The surface our binder covers is built mostly from helices. One stretch is lined with glutamates, and beside it lies a more hydrophobic patch of tryptophan, methionine and isoleucine side chains. It belongs to a bacterial DUF4326 domain-containing protein, and the binder is a nanobody.

Here is the target: MSDLITQPMRIQRKRVKGWRLPANTVCVTRPGPWGNPFGSASEFNEAVECCSELRHVPEWMDFEKGQRILWIIEHMDELKGKNLACYCPPEKRCHADMLLIWSNL

And here is the starting nanobody: QVQLQESGGGLVQAGGSLRLSCTASGRTDILGFMGWFRQAPGKEREFVATVSSLGRLTDYADSVKGRFTISRDNAKNTVYLQMNSLKPEDTAVYYCAARPLPIRRSVDEYNYWGQGTQVTVSS

Predicted structure:
């Protein structure tokens, strides 16, 4: 079978009775530690970029949100090889998209 | 796939100015930091400037601080390098670069590169 079946992917988490997180999958929704503390995927992505470059929370960023970003950066290797589940429909941009890329480099 | 195309290079007298542009196409939604590197004849490619995906963090090589300004227009998928007070030692091929990951200044950490544009500064 194709290696595409074994590659990490974004999975839509459903808000329906009986739905369960698949094997080898990490939920990246709030209130979990992988949740996006910002209003958009673009803001999340820039926050990861900036906090990774600076290794501290920049002055213009909300400190609590920045501390969560620093935690995500430090633990990002834990996501390597795992599917990432979020509520966003597949066609909508989500912070999980870049988490998949960053964690699997 | 991401493709980067530079423009705006040329010949200029010392003390003059040029503005370089770099337009990204393809999967531009995954781009993070974008920036500029340059390579003079006989030298290794070196970092010039970089800008974060929404523009809120910039950085410059010490040799260009105060003379060069990097900026970004995401509506056009374009990064600019405004080069003022040019010196003969700024003569180089200038390369646009991009990555989807948090930036490091090392050349080896960028995933996407343009083909380069020549800037020549005559005395």
């Amino acid at each position: 079978m194709s290696d595409l079946i074994t590659q990490p992917m974004r999975i839509q988490r459903k808000r329906v009775k009986g739905w369960r997180l698949p094997a080898n999958t990490v939920c990246v929704t709030r209130p979990g530690p992988w949740g996006n503390p910002f209003g958009s995927a673009s803001e999340f992505n820039e926050a990861v970029e900036c906090c990774s470059e600076l290794r501290h929370v920049p002055e213009w960023m909300d400190f609590e949100k920045g501390q969560r970003i620093l935690w995500i950066i430090e633990h990002m290797d834990e996501l390597k090889g795992k599917n990432l589940a979020c509520y966003c429909p597949p066609e909508k941009r989500c912070h999980a998209d870049m988490l998949l890329i960053w964690s699997n480099l | 796939q991401v493709q980067l195309q530079e423009s705006g290079g040329g010949l200029v007298q010392a003390g003059g100015s040029l503005r370089l542009s770099c337009t990204a196409s393809g999967r531009t939604d995954i781009l993070g930091f974008m920036g500029w590197f340059r390579q003079a004849p006989g030298k290794e490619r070196e970092f010039v400037a970089t800008v974060s995906s929404l523009g809120r963090l910039t950085d410059y090589a010490d040799s260009v601080k105060g003379r060069f300004t990097i900026s970004r227009d995401n509506a056009k998928n374009t990064v600019y390098l405004q080069m003022n007070s040019l010196k003969p030692e700024d003569t180089a091929v200038y390369y646009c670069a991009a990555r989807p990951l948090p930036i490091r200044r090392s050349v080896d950490e960028y995933n996407y590169w343009g083909q380069g544009t020549q800037v020549t500064v005559s005395s």

Residues are numbered straight along each chain, without an antibody numbering scheme. Every structure and outcome here is a computer prediction, untested by experiment. Each trial alters the best design so far, which we call the incumbent.

We begin with S53A, in the binder's CDR2, where serine hydrogen bonds to the target's E49 through both side chain and backbone. Our model suggests that this substitution severely hinders recognition of the target. The variant has no reliable placement, so there are no new contacts to inspect. Alanine lacks only the hydroxyl, which suggests that this small hydrogen bond donor matters against the glutamate.

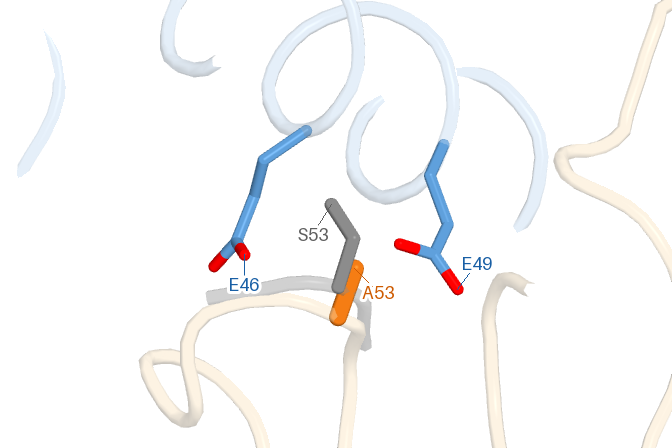
S53A near the target's E46 and E49, with the old side chain in gray, the new one in orange and target residues in blue. In every panel, a dashed line is a polar contact in that particular model; the description keeps to bonds found in a majority of the models.

Next is S106G, at a CDR3 serine that makes no lasting contact with the target. Modelled in the complex, the variant appears to be a stronger binder, and it becomes the incumbent. Glycine makes no lasting contact either, but the binder's L101 gains a backbone hydrogen bond to the target's W102. Perhaps the more flexible backbone lets the loop settle differently.

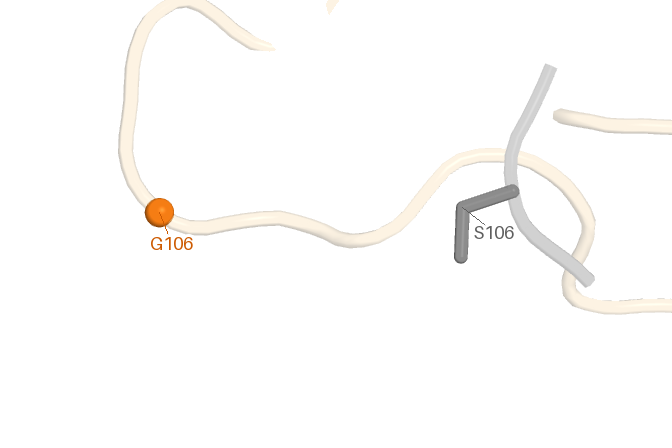
S106G with the two binders overlaid, and no target residue near enough to draw.

Back in CDR2, we have L54N. This leucine rests against the target's S42, E43 and E46, and its backbone hydrogen bonds to E46. The substitution is expected to weaken the complex greatly, and the model cannot place the variant with confidence. Even glutamates have hydrocarbon stems, and the short, polar asparagine probably covers them less well than leucine.

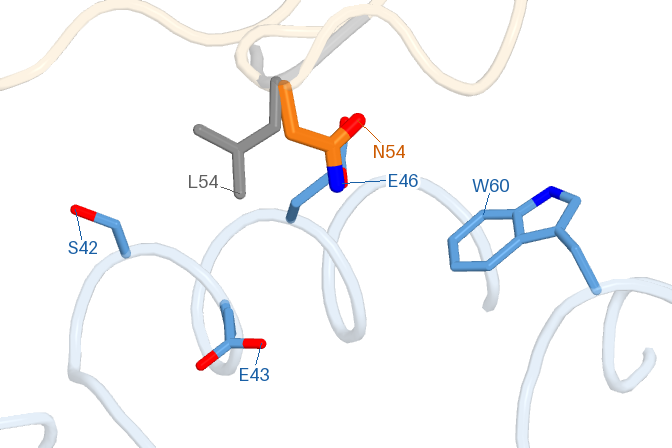
L54N with the two binders overlaid, beside the target's S42, E43, E46 and W60.

S53Y returns to the binder serine that bonds to the target's E49. In predicted affinity, this is a steep decline from the incumbent. No dependable pose emerges. Tyrosine does have a hydroxyl, but holds it at the far end of a large ring. Taken with alanine, that suggests the position needs a donor close to the backbone.

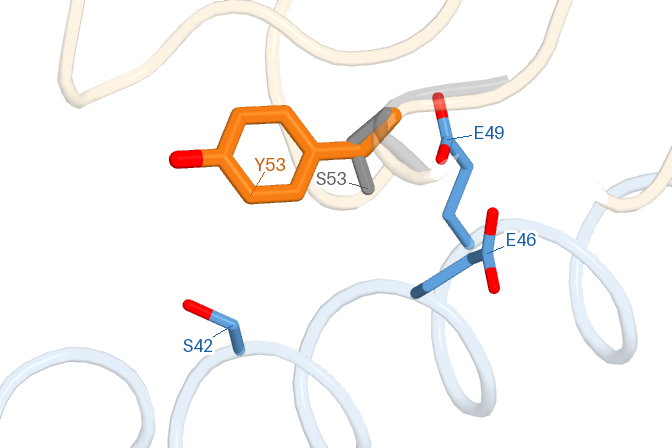
S53Y near the target's S42, E46 and E49.

Now to CDR1 and F33S, where the binder's phenylalanine lies against the target's E49 and E53. As a variant of the incumbent, F33S is predicted to be a much weaker binder. Its position on the target is left uncertain. The likely cost is the loss of a broad nonpolar face, which serine cannot supply.

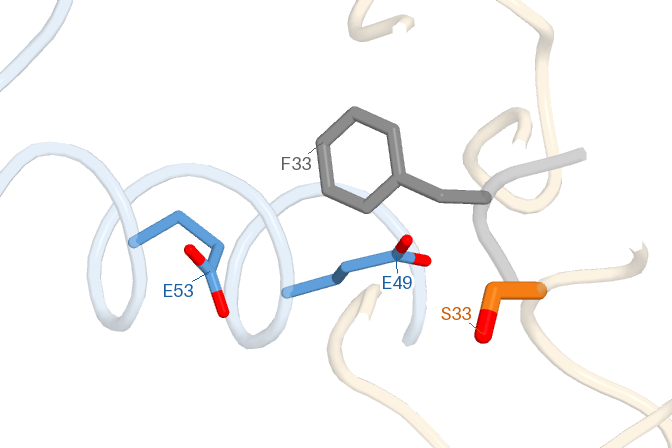
F33S beside the target's E49 and E53.

R56Y replaces a CDR2 arginine that leans on the target's E46 and W60, and holds E46 with a salt bridge and a backbone hydrogen bond. The variant's computed affinity is far lower than the incumbent's. Tyrosine keeps the packing and the backbone bond, but cannot form the salt bridge. Other contacts shuffle, with the binder's S53 gaining a bond to E46 while its G55 loses one. The missing positive charge is the simplest explanation.

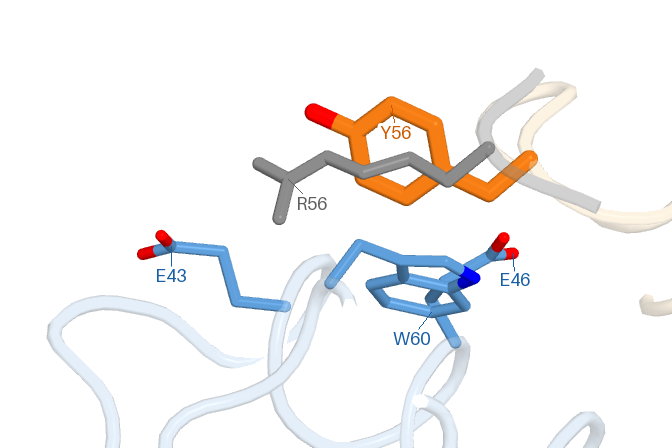
R56Y among the target's E43, E46 and W60.

F33Y adds just a hydroxyl to the binder's ring against the target's E49 and E53. Our model suggests that this strongly hinders recognition. Tyrosine still touches both glutamates, so the contacts do not explain the result. The hydroxyl may be crowded, or buried without a good partner.

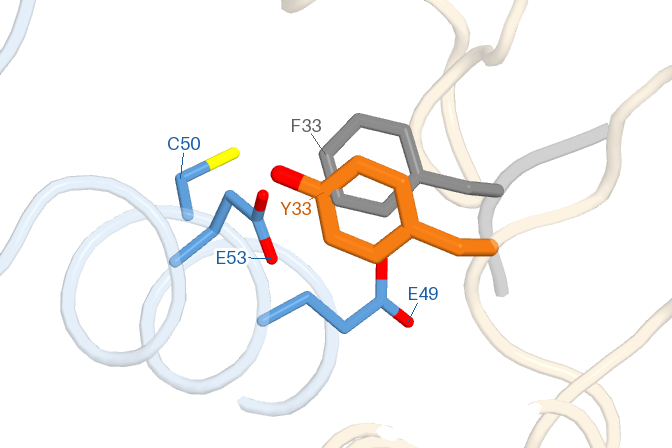
F33Y beside the target's E49, C50 and E53.

With F33P, that same phenylalanine on the target's E49 and E53 becomes proline. The modelled variant appears to be a weaker binder, though the drop is smaller than for serine or tyrosine. Proline keeps E49 but no longer reaches E53, and the bond from the binder's L101 to the target's W102 disappears. Together, these variants suggest that the site prefers a nonpolar side chain, ideally one with phenylalanine's reach.

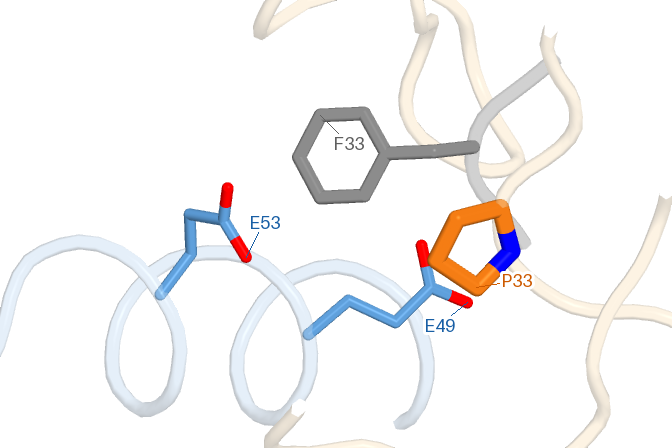
F33P beside the target's E49 and E53.

L101N takes us to CDR3. In the incumbent, this leucine touches the target's N45, E49, M98 and W102, and its backbone bonds to W102. The substitution is expected to strengthen the complex, and we carry it forward. Asparagine rests on the target's L105 instead. The binder's P100 now makes the backbone bond to W102, its P102 gains one to the target's S52, and its L57 reaches the target's E53. The benefit seems to come from reseating the loop, even though this residue itself touches less.

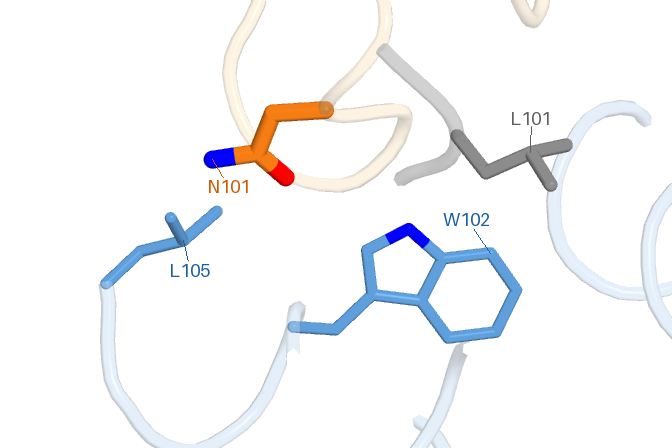
L101N with the two binders overlaid, near the target's W102 and L105.

L57F enlarges a CDR2 leucine that sits against the target's C50, E53 and L54. The predicted affinity marks a decline from the incumbent. Phenylalanine keeps the latter two neighbors but loses C50. A branched side chain may fit this spot better than a rigid, flat ring.

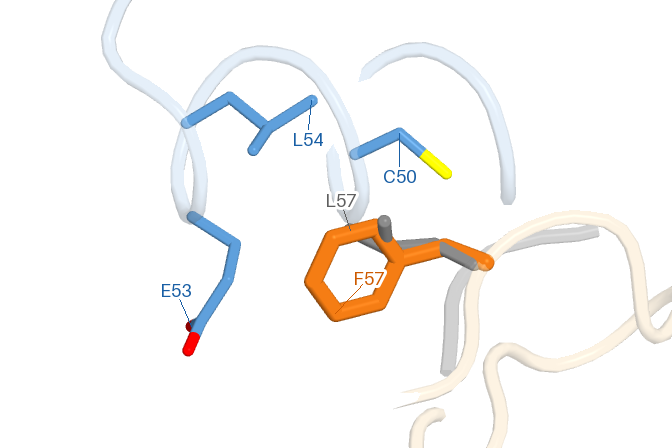
L57F against the target's C50, E53 and L54.

P100I+I103L changes CDR3 in two places. The proline bonds through its backbone to the target's W102, and the isoleucine contacts the target's I73 and M76. This variant is predicted to be a stronger binder, and it takes over as the incumbent. Both new residues keep the same partners, so the contacts offer no explanation. Removing proline could relax the loop, or leucine could suit the hydrophobic patch better, but this trial cannot separate the two.

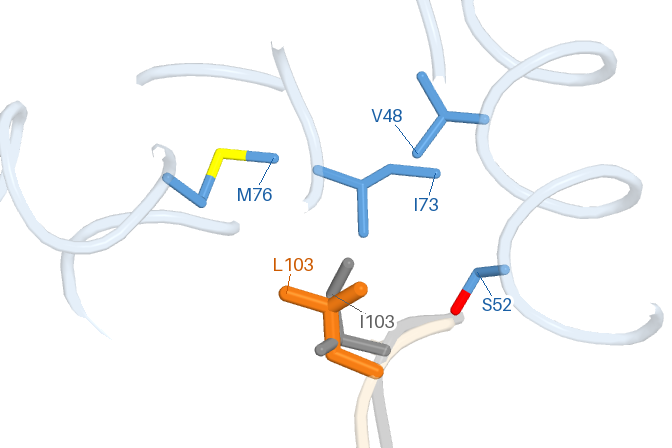
I103L, from P100I+I103L, among the target's V48, S52, I73 and M76.

Now consider L54K+R105D. The binder's L54 covers the target's S42, E43 and E46, while its R105, in CDR3, bonds to the backbone of the target's S52 and lies near the like-charged target residue R55. The variant's computed affinity is lower than the incumbent's. Lysine preserves the leucine's contacts, plausibly through its long hydrocarbon stem. Aspartate makes no stable contact, and the binder's R56 loses its salt bridge to E46. Removing a repulsion evidently guarantees nothing, although either substitution could be responsible.

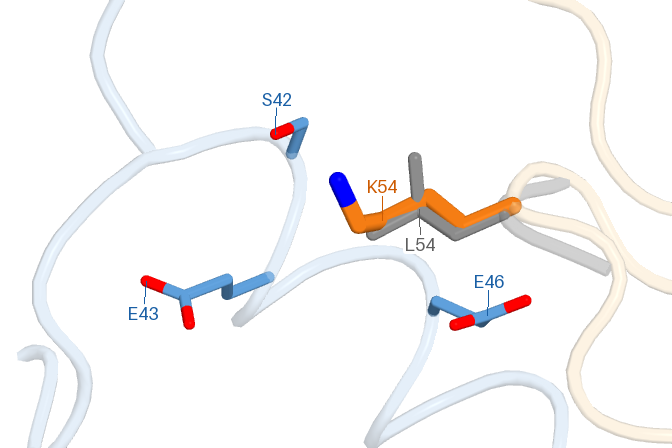
L54K, from L54K+R105D, beside the target's S42, E43 and E46.

N101L puts leucine back where the binder's asparagine now rests on the target's L105. Our model suggests that this hinders recognition. Leucine turns to the target's W102, and the binder's I30 picks up the target's I101. So the preference for asparagine holds with the altered neighbors too, and extra hydrophobic contact need not mean a better seated loop.

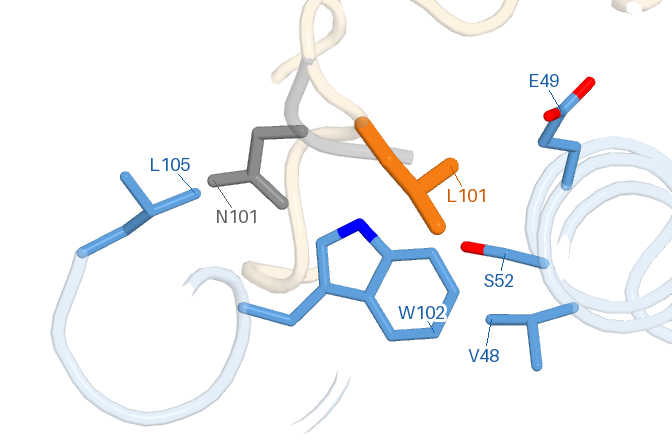
N101L near the target's V48, E49, S52, W102 and L105.

S53K+L103D introduces charges at the binder serine bonded to the target's E49 and at the leucine on the target's I73 and M76. In the modelled complex, the variant looks like a much weaker binder. Lysine keeps only the backbone bond to E49, with no salt bridge. Aspartate leaves the hydrophobic patch and makes a backbone bond with the target's S52. The binder's F33 gains a backbone bond to E49, but its R56 loses the salt bridge to E46. Both substitutions give up plausibly useful contacts, so we cannot apportion the loss.

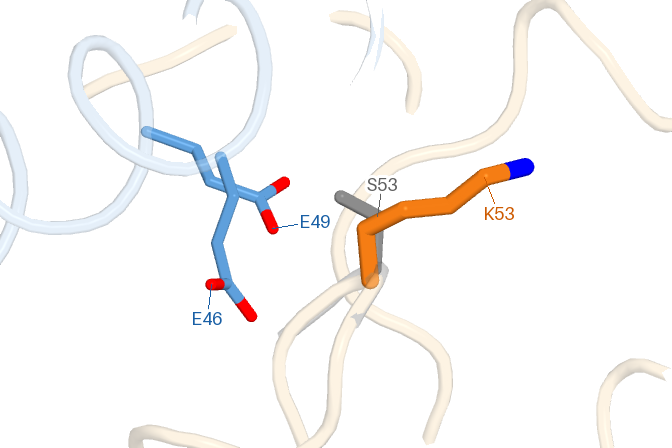
S53K, from S53K+L103D, near the target's E46 and E49.

I30V shortens a CDR1 isoleucine that touches the target's M98. It is expected to leave the strength of the complex about the same, and the incumbent stays. Valine still reaches M98, so the extra carbon seems dispensable.

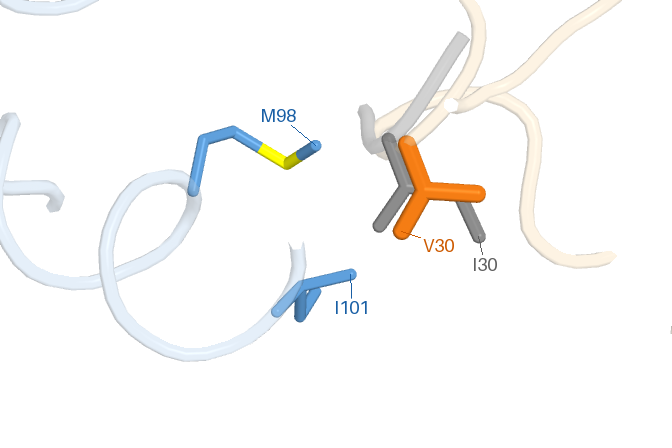
I30V near the target's M98 and I101.

L54N+R105K again replaces the binder's leucine on the target's S42, E43 and E46, along with the arginine bonded to the backbone of the target's S52. Predicted affinity shows a large decline from the incumbent. Asparagine hydrogen bonds to E46 but loses S42 and E43, and the binder's S52 and G55 lose their bonds to E46. Lysine shifts to the target's E53, forming a salt bridge, and remains near R55. Since L54N alone also fared very poorly, it is the likelier cause.

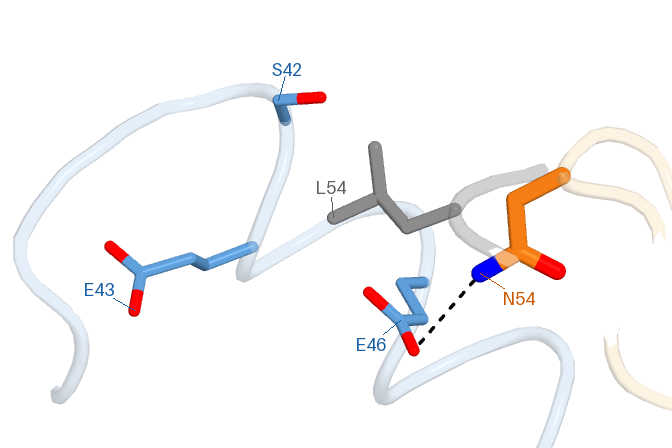
L54N, from L54N+R105K, beside the target's S42, E43 and E46.

I100M changes the CDR3 isoleucine whose backbone bonds to the target's W102. As a variant of the incumbent, it is predicted to be about equally effective, and it is not adopted. Methionine keeps the bond, as we might expect of a contact made by the main chain.

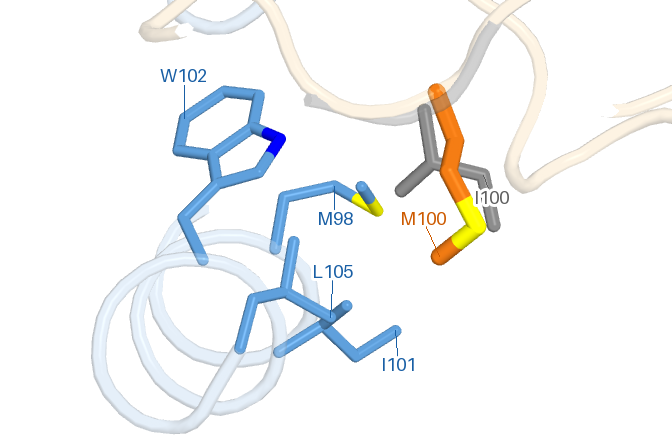
I100M near the target's M98, I101, W102 and L105.

S52F alters the binder's own S52, in CDR2, which sits against the target's E46 and hydrogen bonds to it. The computed affinity is far lower than the incumbent's, and the model finds no convincing pose. Phenylalanine removes the hydroxyl and probably crowds the neighboring residues that also hold E46.

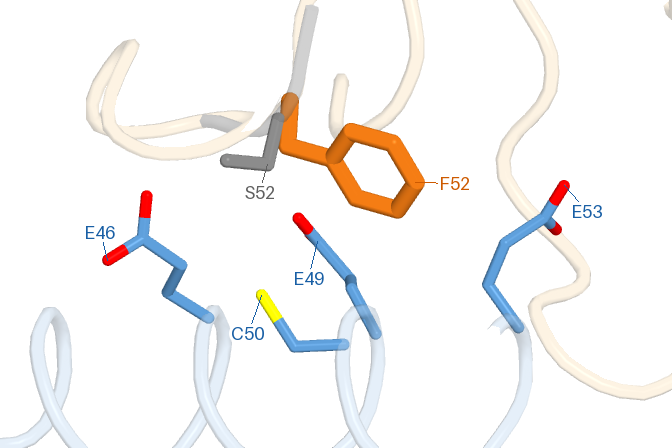
S52F near the target's E46, E49, C50 and E53.

The best design overall therefore carries S106G, L101N and P100I+I103L, all in CDR3. It is predicted to bind far better than the starting nanobody, with a confidently modelled interface.

Its sequence is: QVQLQESGGGLVQAGGSLRLSCTASGRTDILGFMGWFRQAPGKEREFVATVSSLGRLTDYADSVKGRFTISRDNAKNTVYLQMNSLKPEDTAVYYCAARINPLRRGVDEYNYWGQGTQVTVSS

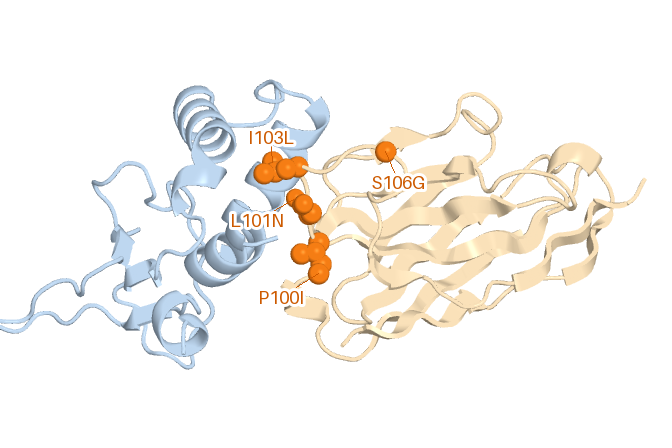
The final complex, with the target in pale blue, the binder in pale orange and the side chains that differ from the start as orange spheres.

So what does this target want? On its acidic helix, the predictions favor a closely fitted CDR2. That means small hydroxyl side chains at binder positions 52 and 53 for the target's E46 and E49, and arginine at 56 to pair with E46. They also favor nonpolar packing around those polar bonds, with the binder's L54 over S42, E43 and E46, its L57 against C50, and its F33 across E49 and E53.

In CDR3, the predictions favor glycine at 106 and asparagine at 101, apparently for how they seat the loop. Isoleucine or methionine serves at 100, where the backbone meets the target's W102, and an aliphatic side chain at 103 covers the target's I73 and M76. The best design also keeps its R105 and pairs its R99 with the target's E53, though neither is tested alone. In CDR1, position 30 accepts isoleucine or valine.

The predictions argue against aromatic rings at binder positions 52, 53, 56 and 57, alanine at 53, asparagine at 54, leucine at 101, and every replacement tried for F33. Nor do they reward the lysines offered to this acidic surface, although those always come with a second substitution. What they seem to favor is a side chain whose size and shape put its chemistry in the right place.